Editing an antibody Fv against a bacterial DUF2442 domain-containing protein

The target is a bacterial DUF2442 domain-containing protein: MNQTAKKIEELSIVSLTVDEDSLTATISDGRRVSIPVAWFPRLESATLDQLKHFEISPSGYGIHWPDVDEDISIKAFINP

Our starting heavy (HC) and light (LC) chains, each numbered sequentially, are: VH: QVQLVQSGAEVKKPGSSVKVSCKASGYTSTAFAIHWVRQAPGQGLEWMGWIIIGYDKTQYNEKFKGRVTITADKSTSTAYMELSSLRSEDTAVYYCARVKPPFQYWGQGTTVTVSS VL: DIQMTQSPSSLSASVGDRVTITCKASQNILTNLAWYQQKPGKAPKSLISSASLLQSGVPSRFSGSGSGTDFTLTISSLQPEDFATYFCQQLWDSPYTFGQGTKVEIK

Predicted structure:
Amino acid sequence: MNQTAKKIEELSIVSLTVDEDSLTATISDGRRVSIPVAWFPRLESATLDQLKHFEISPSGYGIHWPDVDEDISIKAFINP
Amino acid sequence: QVQLVQSGAEVKKPGSSVKVSCKASGYTSTAFAIHWVRQAPGQGLEWMGWIIIGYDKTQYNEKFKGRVTITADKSTSTAYMELSSLRSEDTAVYYCARVKPPFQYWGQGTTVTVSS
Amino acid sequence: DIQMTQSPSSLSASVGDRVTITCKASQNILTNLAWYQQKPGKAPKSLISSASLLQSGVPSRFSGSGSGTDFTLTISSLQPEDFATYFCQQLWDSPYTFGQGTKVEIK
């Protein structure tokens, strides 16, 4: 039996913290993972208020920023 | 205070290459994007590409694909733009910029003249 | 590529005039638009981000509006230092194209 890490489908984004330079996700397995805002050009050019205006999907699989129509999945944090 | 300082003016022959530097100072973040934009005499602004300093991730305007290489040195917070196979129409002022609300910073510009 | 079309290409105005410059995108870019001012021999200066956010240190006589495809830069009362060329830039999709510019000249 394979005892490696859990599959991405079993993990979810619990919360997100945003600042001008970083997106920091708390994952359901307890990890906190930061990725740069600069990876996503629409987010890099967005105001801080627009960056803070996000919606985590009910399953915790994705994050949506309605002001700039950007979507990021949990894969960006775990398997970039 | 954030500053972008570029290397000095260059005069080049057709077919050669030029490499322009852009040193960033005053930043506290470990990763940020630097854009490269050029302006031919009497013309508008043309986006060439960008790089994320810290991650060496780039994106290029397809118009320049194959001729432009954008690199960075994280230890000196310096981005570089190299344009090869120069032509007379590459004569322009080359700018680096950080485009990040509510602050945006531009380098002073580097004049590159391509003449035979 | 997203085309950015500015109108007018140039205009003449007097100190104190209200000046309006428009920028039209060839597709919906929401509010992902910036405005720049450029004087001869100088680097561009950022004025507006995200269609309407005034940049730090920019006088309040400058304002931006619009979303989707139609955007406007307004100077409510033109000052002598505002005679310059103005550019819009879309930041929606690569390549991040600029408008062709609008030159604002003395009457």

Every structure and outcome here comes from computed predictions rather than measurements.

Would ordering LC Trp92→Phe with LC Ser94→Arg give us a better binder? The tryptophan touches target Arg42 and Val68, while the serine has no steady partner. Yes, a better binder is predicted, and it becomes the parent sequence. The pose shifts and LC Phe92 touches only target Arg42, but LC Arg94 reaches the target's Ala38 backbone, Pro41 and Glu44. Its salt bridge to that glutamate plausibly helps, though neither edit is tested alone.

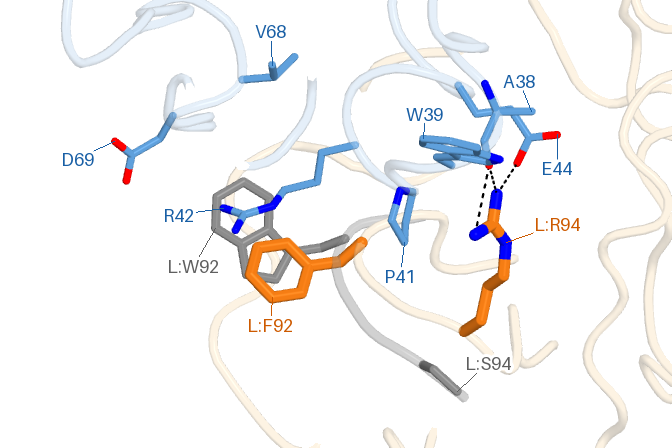
LC Trp92→Phe and Ser94→Arg, old side chains gray and new ones orange, appear with target Ala38, Pro41, Arg42 and Glu44 in blue. In every panel, a dashed line is a polar contact in that particular model; only those that persist from model to model count as bonds in the text.

Is binding worse or better with HC Tyr27→Trp, LC Leu91→Gly and LC Tyr96→Leu? HC Tyr27 has no steady contact, LC Leu91 meets target Ser45, and LC Tyr96 hydrogen-bonds to target Pro41 and Glu44. Better, by prediction, so all three carry forward. LC Gly91 keeps a backbone bond to target Ser45, which LC Asn32 now also bonds, while the other new residues make no lasting contact. Smaller side chains may let the light chain settle.

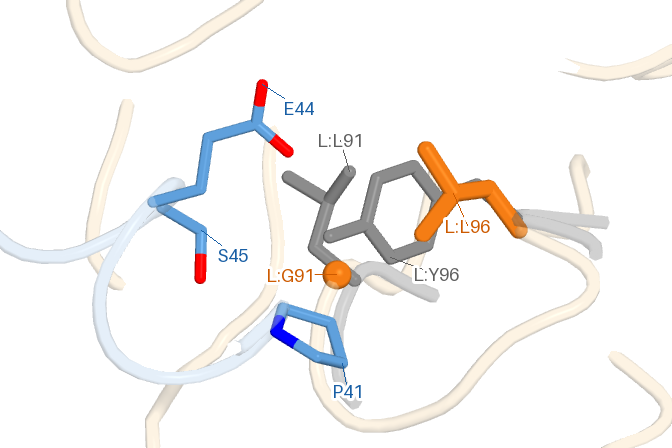
LC Leu91→Gly and Tyr96→Leu appear with target Pro41, Glu44 and Ser45.

Do HC Ala31→Ile and HC Pro101→Asp give better affinity than the parent sequence has? The alanine grazes target Asp21, and the proline rests against target Ser45 and Ala46. No, predicted affinity is far poorer, and we keep neither. The isoleucine gains nothing, and the aspartate meets target Thr47. An added negative charge may suit this acidic surface badly.

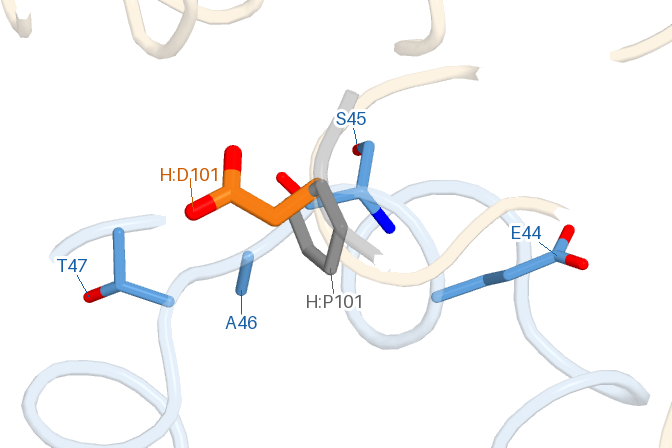
HC Pro101→Asp is shown with target Glu44 through Thr47.

Suppose we introduce HC Tyr55→Phe, LC Phe92→His and LC Arg94→Tyr: what happens to binding? The tyrosine contacts target Ser34, Pro36 and Trp39, the phenylalanine target Arg42, and the arginine bridges to target Glu44. Predicted binding decreases, so the parent sequence stands. LC His92 adds a hydrogen bond to target Arg42, but HC Phe55 lacks the hydroxyl for the target's Ser34 backbone, and LC Tyr94 forms no salt bridge. Either loss could matter.

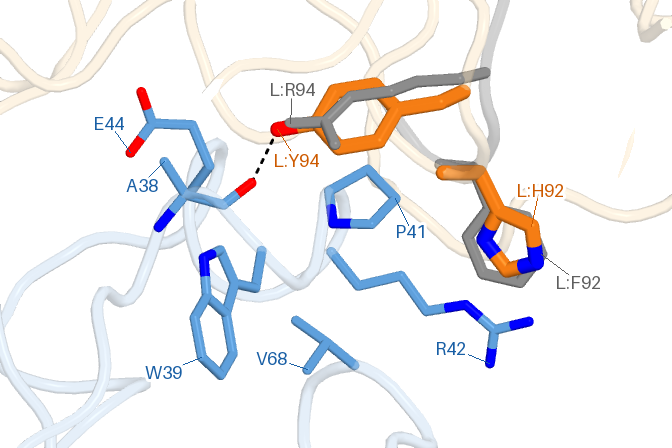
LC Arg94→Tyr and Phe92→His appear with target Ala38, Pro41, Arg42 and Glu44.

Is the variant with HC Ala31→Ser, LC Leu30→Glu and LC Phe92→Met stronger or weaker? The alanine brushes target Asp21, the leucine touches target Val68 and Asp69, and the phenylalanine holds target Arg42. Much weaker, as modelled, and we discard it. LC Glu30 sits near target Asp69, suggesting repulsion, while target Arg42 loses its bond to the LC 92 backbone and its salt bridge to LC Asp93.

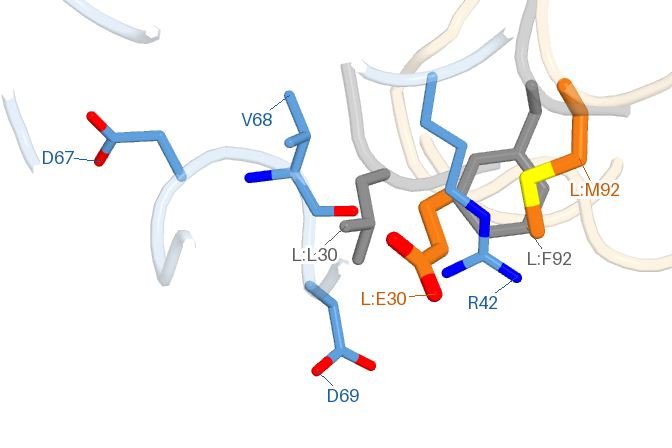
LC Leu30→Glu and Phe92→Met are drawn with target Arg42, Val68 and Asp69.

True or false: HC Lys100→Gly with LC Asn32→Arg binds less tightly than the parent sequence? The lysine pairs with target Glu20, and the asparagine bonds to target Ser45. True, far less tightly in the prediction, so neither stays. LC Arg32 reaches target Arg42, Ser45 and Val68, but HC Gly100 gives up the salt bridge. That loss, or a floppier loop, may outweigh the gains.

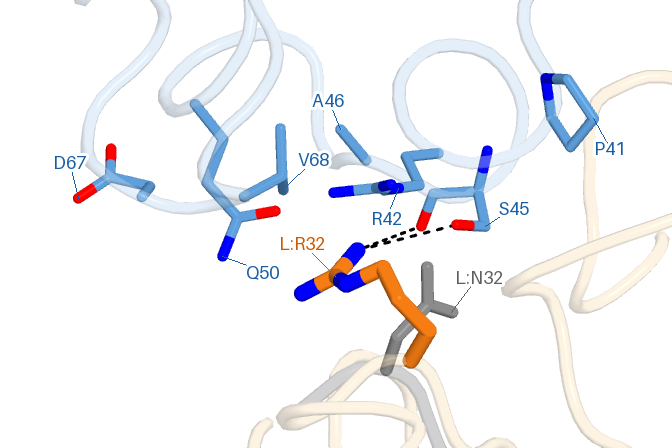
LC Asn32→Arg appears with target Arg42, Ser45 and Val68.

Would HC Phe32→Val with LC Arg94→Phe give us a better binder? The phenylalanine skims target Asp21, and the arginine engages target Ala38, Pro41 and Glu44. No, a far worse one is predicted, and we drop it. HC Val32 has no steady partner, and LC Phe94 retains only target Pro41. Losing the arginine's polar bonds is a likely cause.

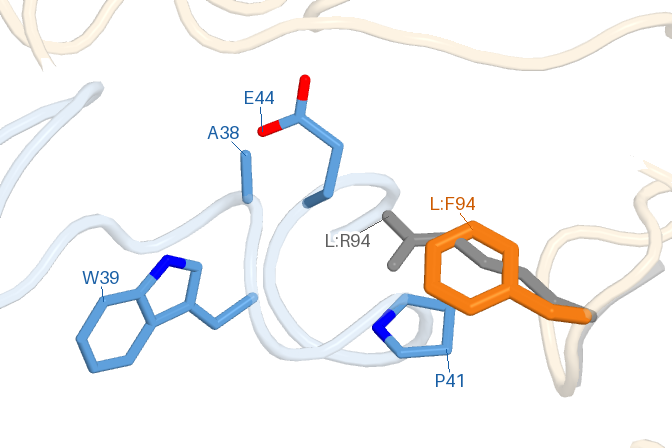
LC Arg94→Phe is shown with target Ala38, Pro41 and Glu44.

Is binding worse or better with HC Trp27→Tyr, HC Trp50→Leu and LC Asn32→Gln? HC Trp27 has no regular partner, HC Trp50 lies against target Trp39, and LC Asn32 bonds to target Ser45. Computed binding is better, making this the parent sequence. Neither new HC residue holds the target, but LC Gln32 keeps the serine bond and adds the target's Arg42 backbone and Val68. Its extra methylene probably supplies useful reach, though the credit may be shared.

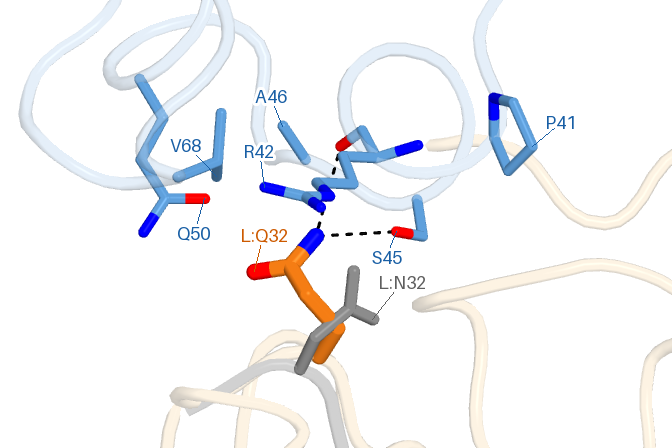
LC Asn32→Gln is drawn with target Arg42, Ser45 and Val68.

Do LC Gln32→Ser and LC Phe92→Glu improve affinity? The glutamine spans target Arg42, Ser45 and Val68, and the phenylalanine leans on that arginine. No, predicted affinity is poorer, and both are set aside. LC Glu92 gains a salt bridge to target Arg42, but LC Ser32 loses the glutamine's contacts, apparently being too short.

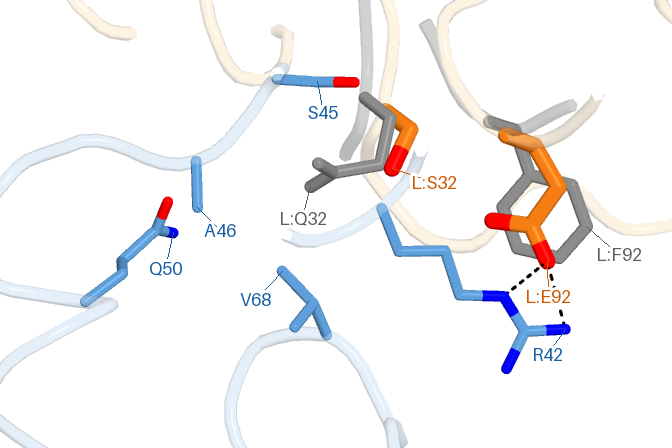
LC Gln32→Ser and Phe92→Glu appear with target Arg42, Ser45 and Val68.

What happens if we introduce HC Phe32→Tyr, LC Gly91→Leu and LC Arg94→Tyr? The phenylalanine grazes target Asp21, the glycine bonds to target Ser45, and the arginine pairs with target Glu44. Predicted binding falls sharply, so none is kept. HC Tyr32 adds nothing, and LC Leu91 adds packing against target Ser45. LC Tyr94 preserves contact with target Ala38 and Pro41, which points to the missing charge as a likely cost.

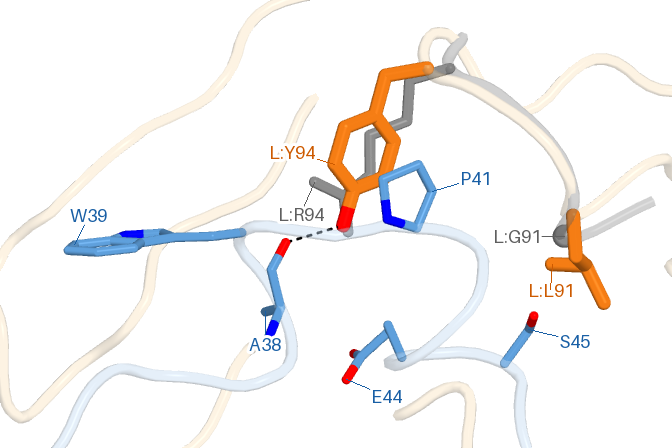
LC Arg94→Tyr and Gly91→Leu are shown with target Ala38, Pro41, Glu44 and Ser45.

Is the variant with HC Pro101→Arg and LC Gly91→Leu stronger or weaker? The proline now only brushes target Glu44 and Ala46, and the glycine bonds to target Ser45. Neither: it is predicted about on par with the parent sequence, which stays. HC Arg101 bonds to the target backbone at Glu20, Leu43, Glu44 and Ala46, and LC Leu91 rests on target Ser45. These contacts do not explain the lack of gain.

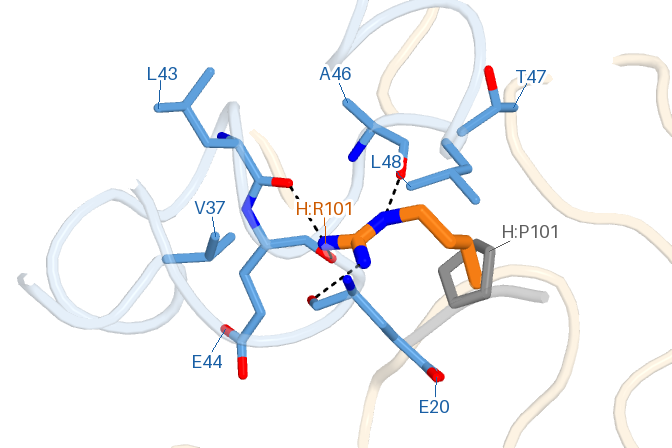
HC Pro101→Arg appears with target Glu20, Leu43, Glu44 and Ala46.

True or false: HC Phe32→Thr with LC Phe92→Trp binds less tightly? The first phenylalanine hardly reaches target Asp21, and the second lies against target Arg42. False; it is predicted to bind more tightly, and both edits carry forward. HC Thr32 hydrogen-bonds to target Asp21, LC Trp92 stays on target Arg42, and HC Lys100 gains a bond to the target's Ala46 backbone. A small hydroxyl plausibly suits the aspartate, though the tryptophan may contribute too.

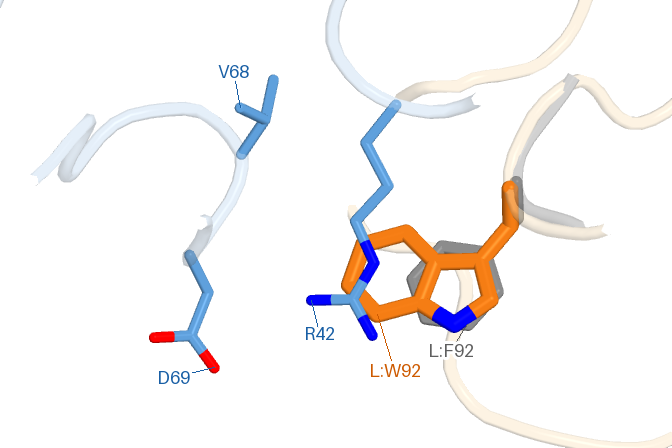
LC Phe92→Trp is drawn with target Arg42, Val68 and Asp69.

Would ordering HC Lys100→Trp, LC Trp92→Tyr and LC Arg94→Ile give us a better binder? The lysine contacts target Glu20, Val37, Glu44 and Ala46, the tryptophan target Arg42, and the arginine target Ala38, Pro41 and Glu44. No, the prediction is far worse, and we keep none. No reliable binding arrangement emerges, so we can only suspect the removal of two positive charges near target Glu44.

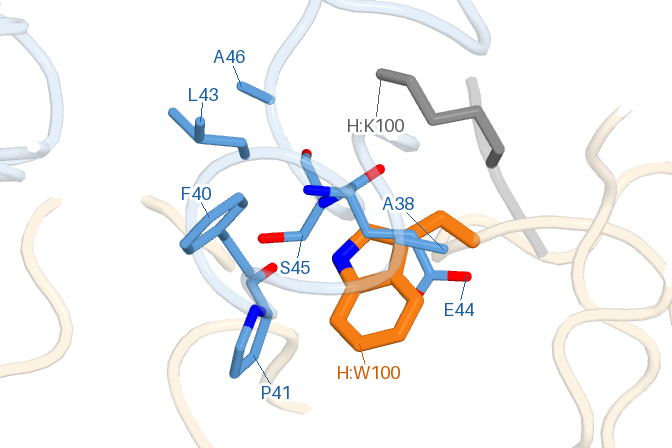
HC Lys100→Trp is overlaid on the parent sequence's pose, with target Glu44, Ser45 and Ala46.

Is binding worse or better with HC Tyr27→Arg and LC Ser50→His? The tyrosine has no steady contact, and the serine bonds to target Gln50. Worse, as computed, so the parent sequence remains. HC Arg27 finds no partner, while LC His50 keeps the bond and adds target Ser45, Ala46 and Thr47. Its bulk may displace neighbours, since LC Thr31 lets go of target Gln50 and LC Leu53 of target Thr47.

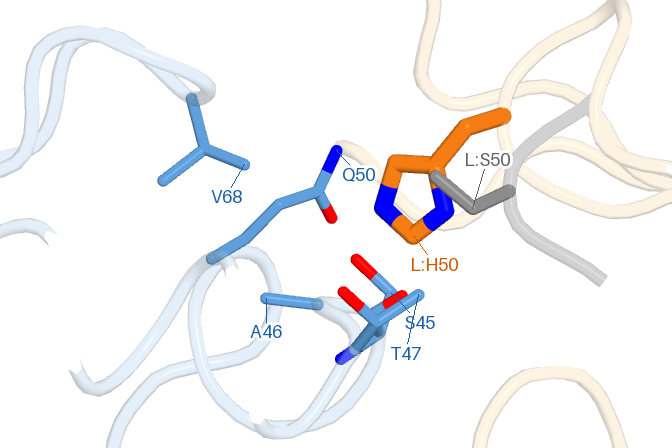
LC Ser50→His appears with target Ser45, Ala46, Thr47 and Gln50.

Do HC Thr32→Asp and HC Ile52→Gly give better affinity? The threonine bonds to target Asp21, and the isoleucine covers target Pro36, Ala38 and Trp39. No, expected affinity is far poorer, and both are dropped. The binder cannot be placed with confidence, but repulsion between aspartates and lost hydrophobic packing are reasonable guesses.

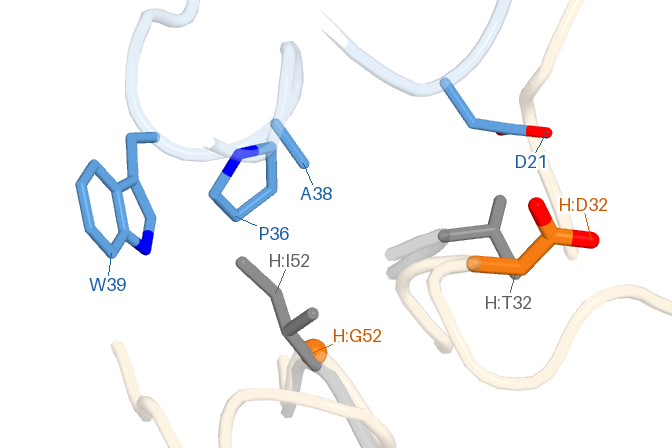
HC Ile52→Gly and Thr32→Asp are overlaid on the parent sequence's pose, with target Asp21, Pro36, Ala38 and Trp39.

What happens with HC Ile52→Met and LC Ser49→Thr? The isoleucine covers that same patch, while the serine, in the framework, has no lasting contact. Predicted binding decreases, so neither stays. The methionine touches the same residues and the threonine none, while HC Lys100 rearranges and LC Thr31 loses target Gln50. The edited residues' own contacts offer no explanation.

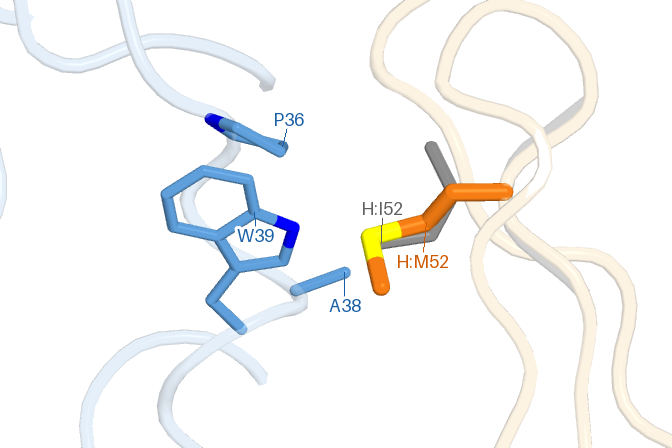
HC Ile52→Met is shown with target Pro36, Ala38 and Trp39.

Is the variant with HC Ala33→Thr, LC Gln32→Asn and LC Gly91→Ile stronger or weaker? The alanine skims target Ala38 and Glu44, the glutamine holds target Arg42, Ser45 and Val68, and the glycine bonds to that serine. Much weaker, by prediction, and we discard it. HC Thr33 meets target Ala38 and LC Ile91 target Ser45, but LC Asn32 loses the glutamine's bonds, and HC Arg98 its salt bridge to target Asp21. Shorter reach and crowding may both contribute.

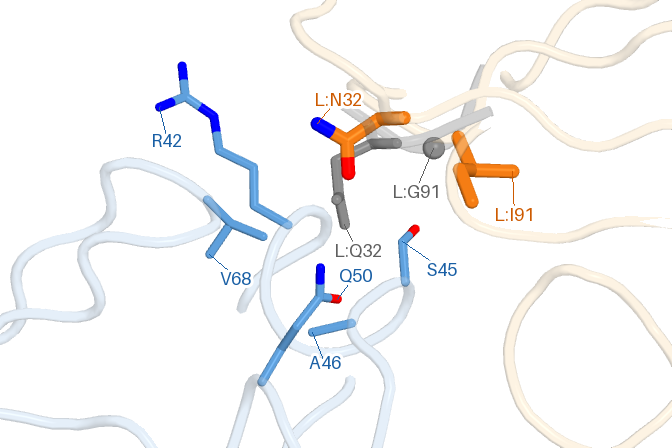
LC Gln32→Asn and Gly91→Ile appear with target Arg42, Ser45 and Val68.

The best design, predicted to bind far better than the start, carries HC Phe32→Thr and Trp50→Leu with LC Asn32→Gln, Leu91→Gly, Ser94→Arg and Tyr96→Leu: VH: QVQLVQSGAEVKKPGSSVKVSCKASGYTSTATAIHWVRQAPGQGLEWMGLIIIGYDKTQYNEKFKGRVTITADKSTSTAYMELSSLRSEDTAVYYCARVKPPFQYWGQGTTVTVSS VL: DIQMTQSPSSLSASVGDRVTITCKASQNILTQLAWYQQKPGKAPKSLISSASLLQSGVPSRFSGSGSGTDFTLTISSLQPEDFATYFCQQGWDRPLTFGQGTKVEIK

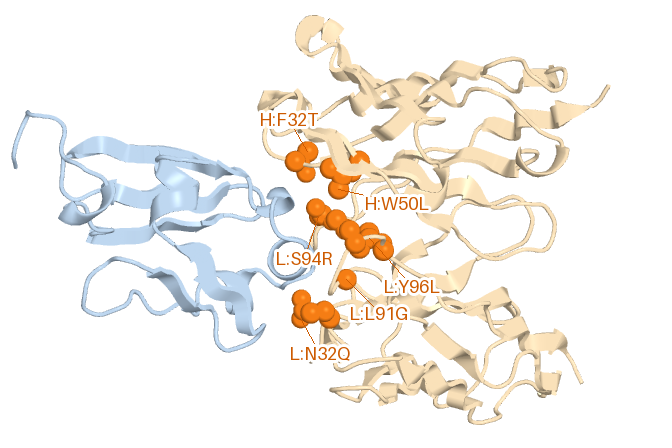
The final complex shows the target in pale blue and the binder in pale orange, with side chains changed from the start as orange spheres.

So what does this target want? Along its helix from Pro41 to Ser45, the predictions favor a positive LC Arg94 facing target Glu44, a long amide at LC 32, tryptophan or phenylalanine at LC 92 against target Arg42, and a backbone bond from LC 91, where glycine suffices. They also favor HC Thr32 and Arg98 at target Asp21, HC Lys100 near target Glu20 and Glu44, and HC Ile52 and Tyr55 over hydrophobic target Pro36 and Trp39.

The predictions discourage removing the positive charges at LC 94 and HC 100, placing acids beside the target's acids, and shortening LC Gln32. Because edits come in groups, each preference remains an inference, and extra contacts alone do not promise better predicted binding.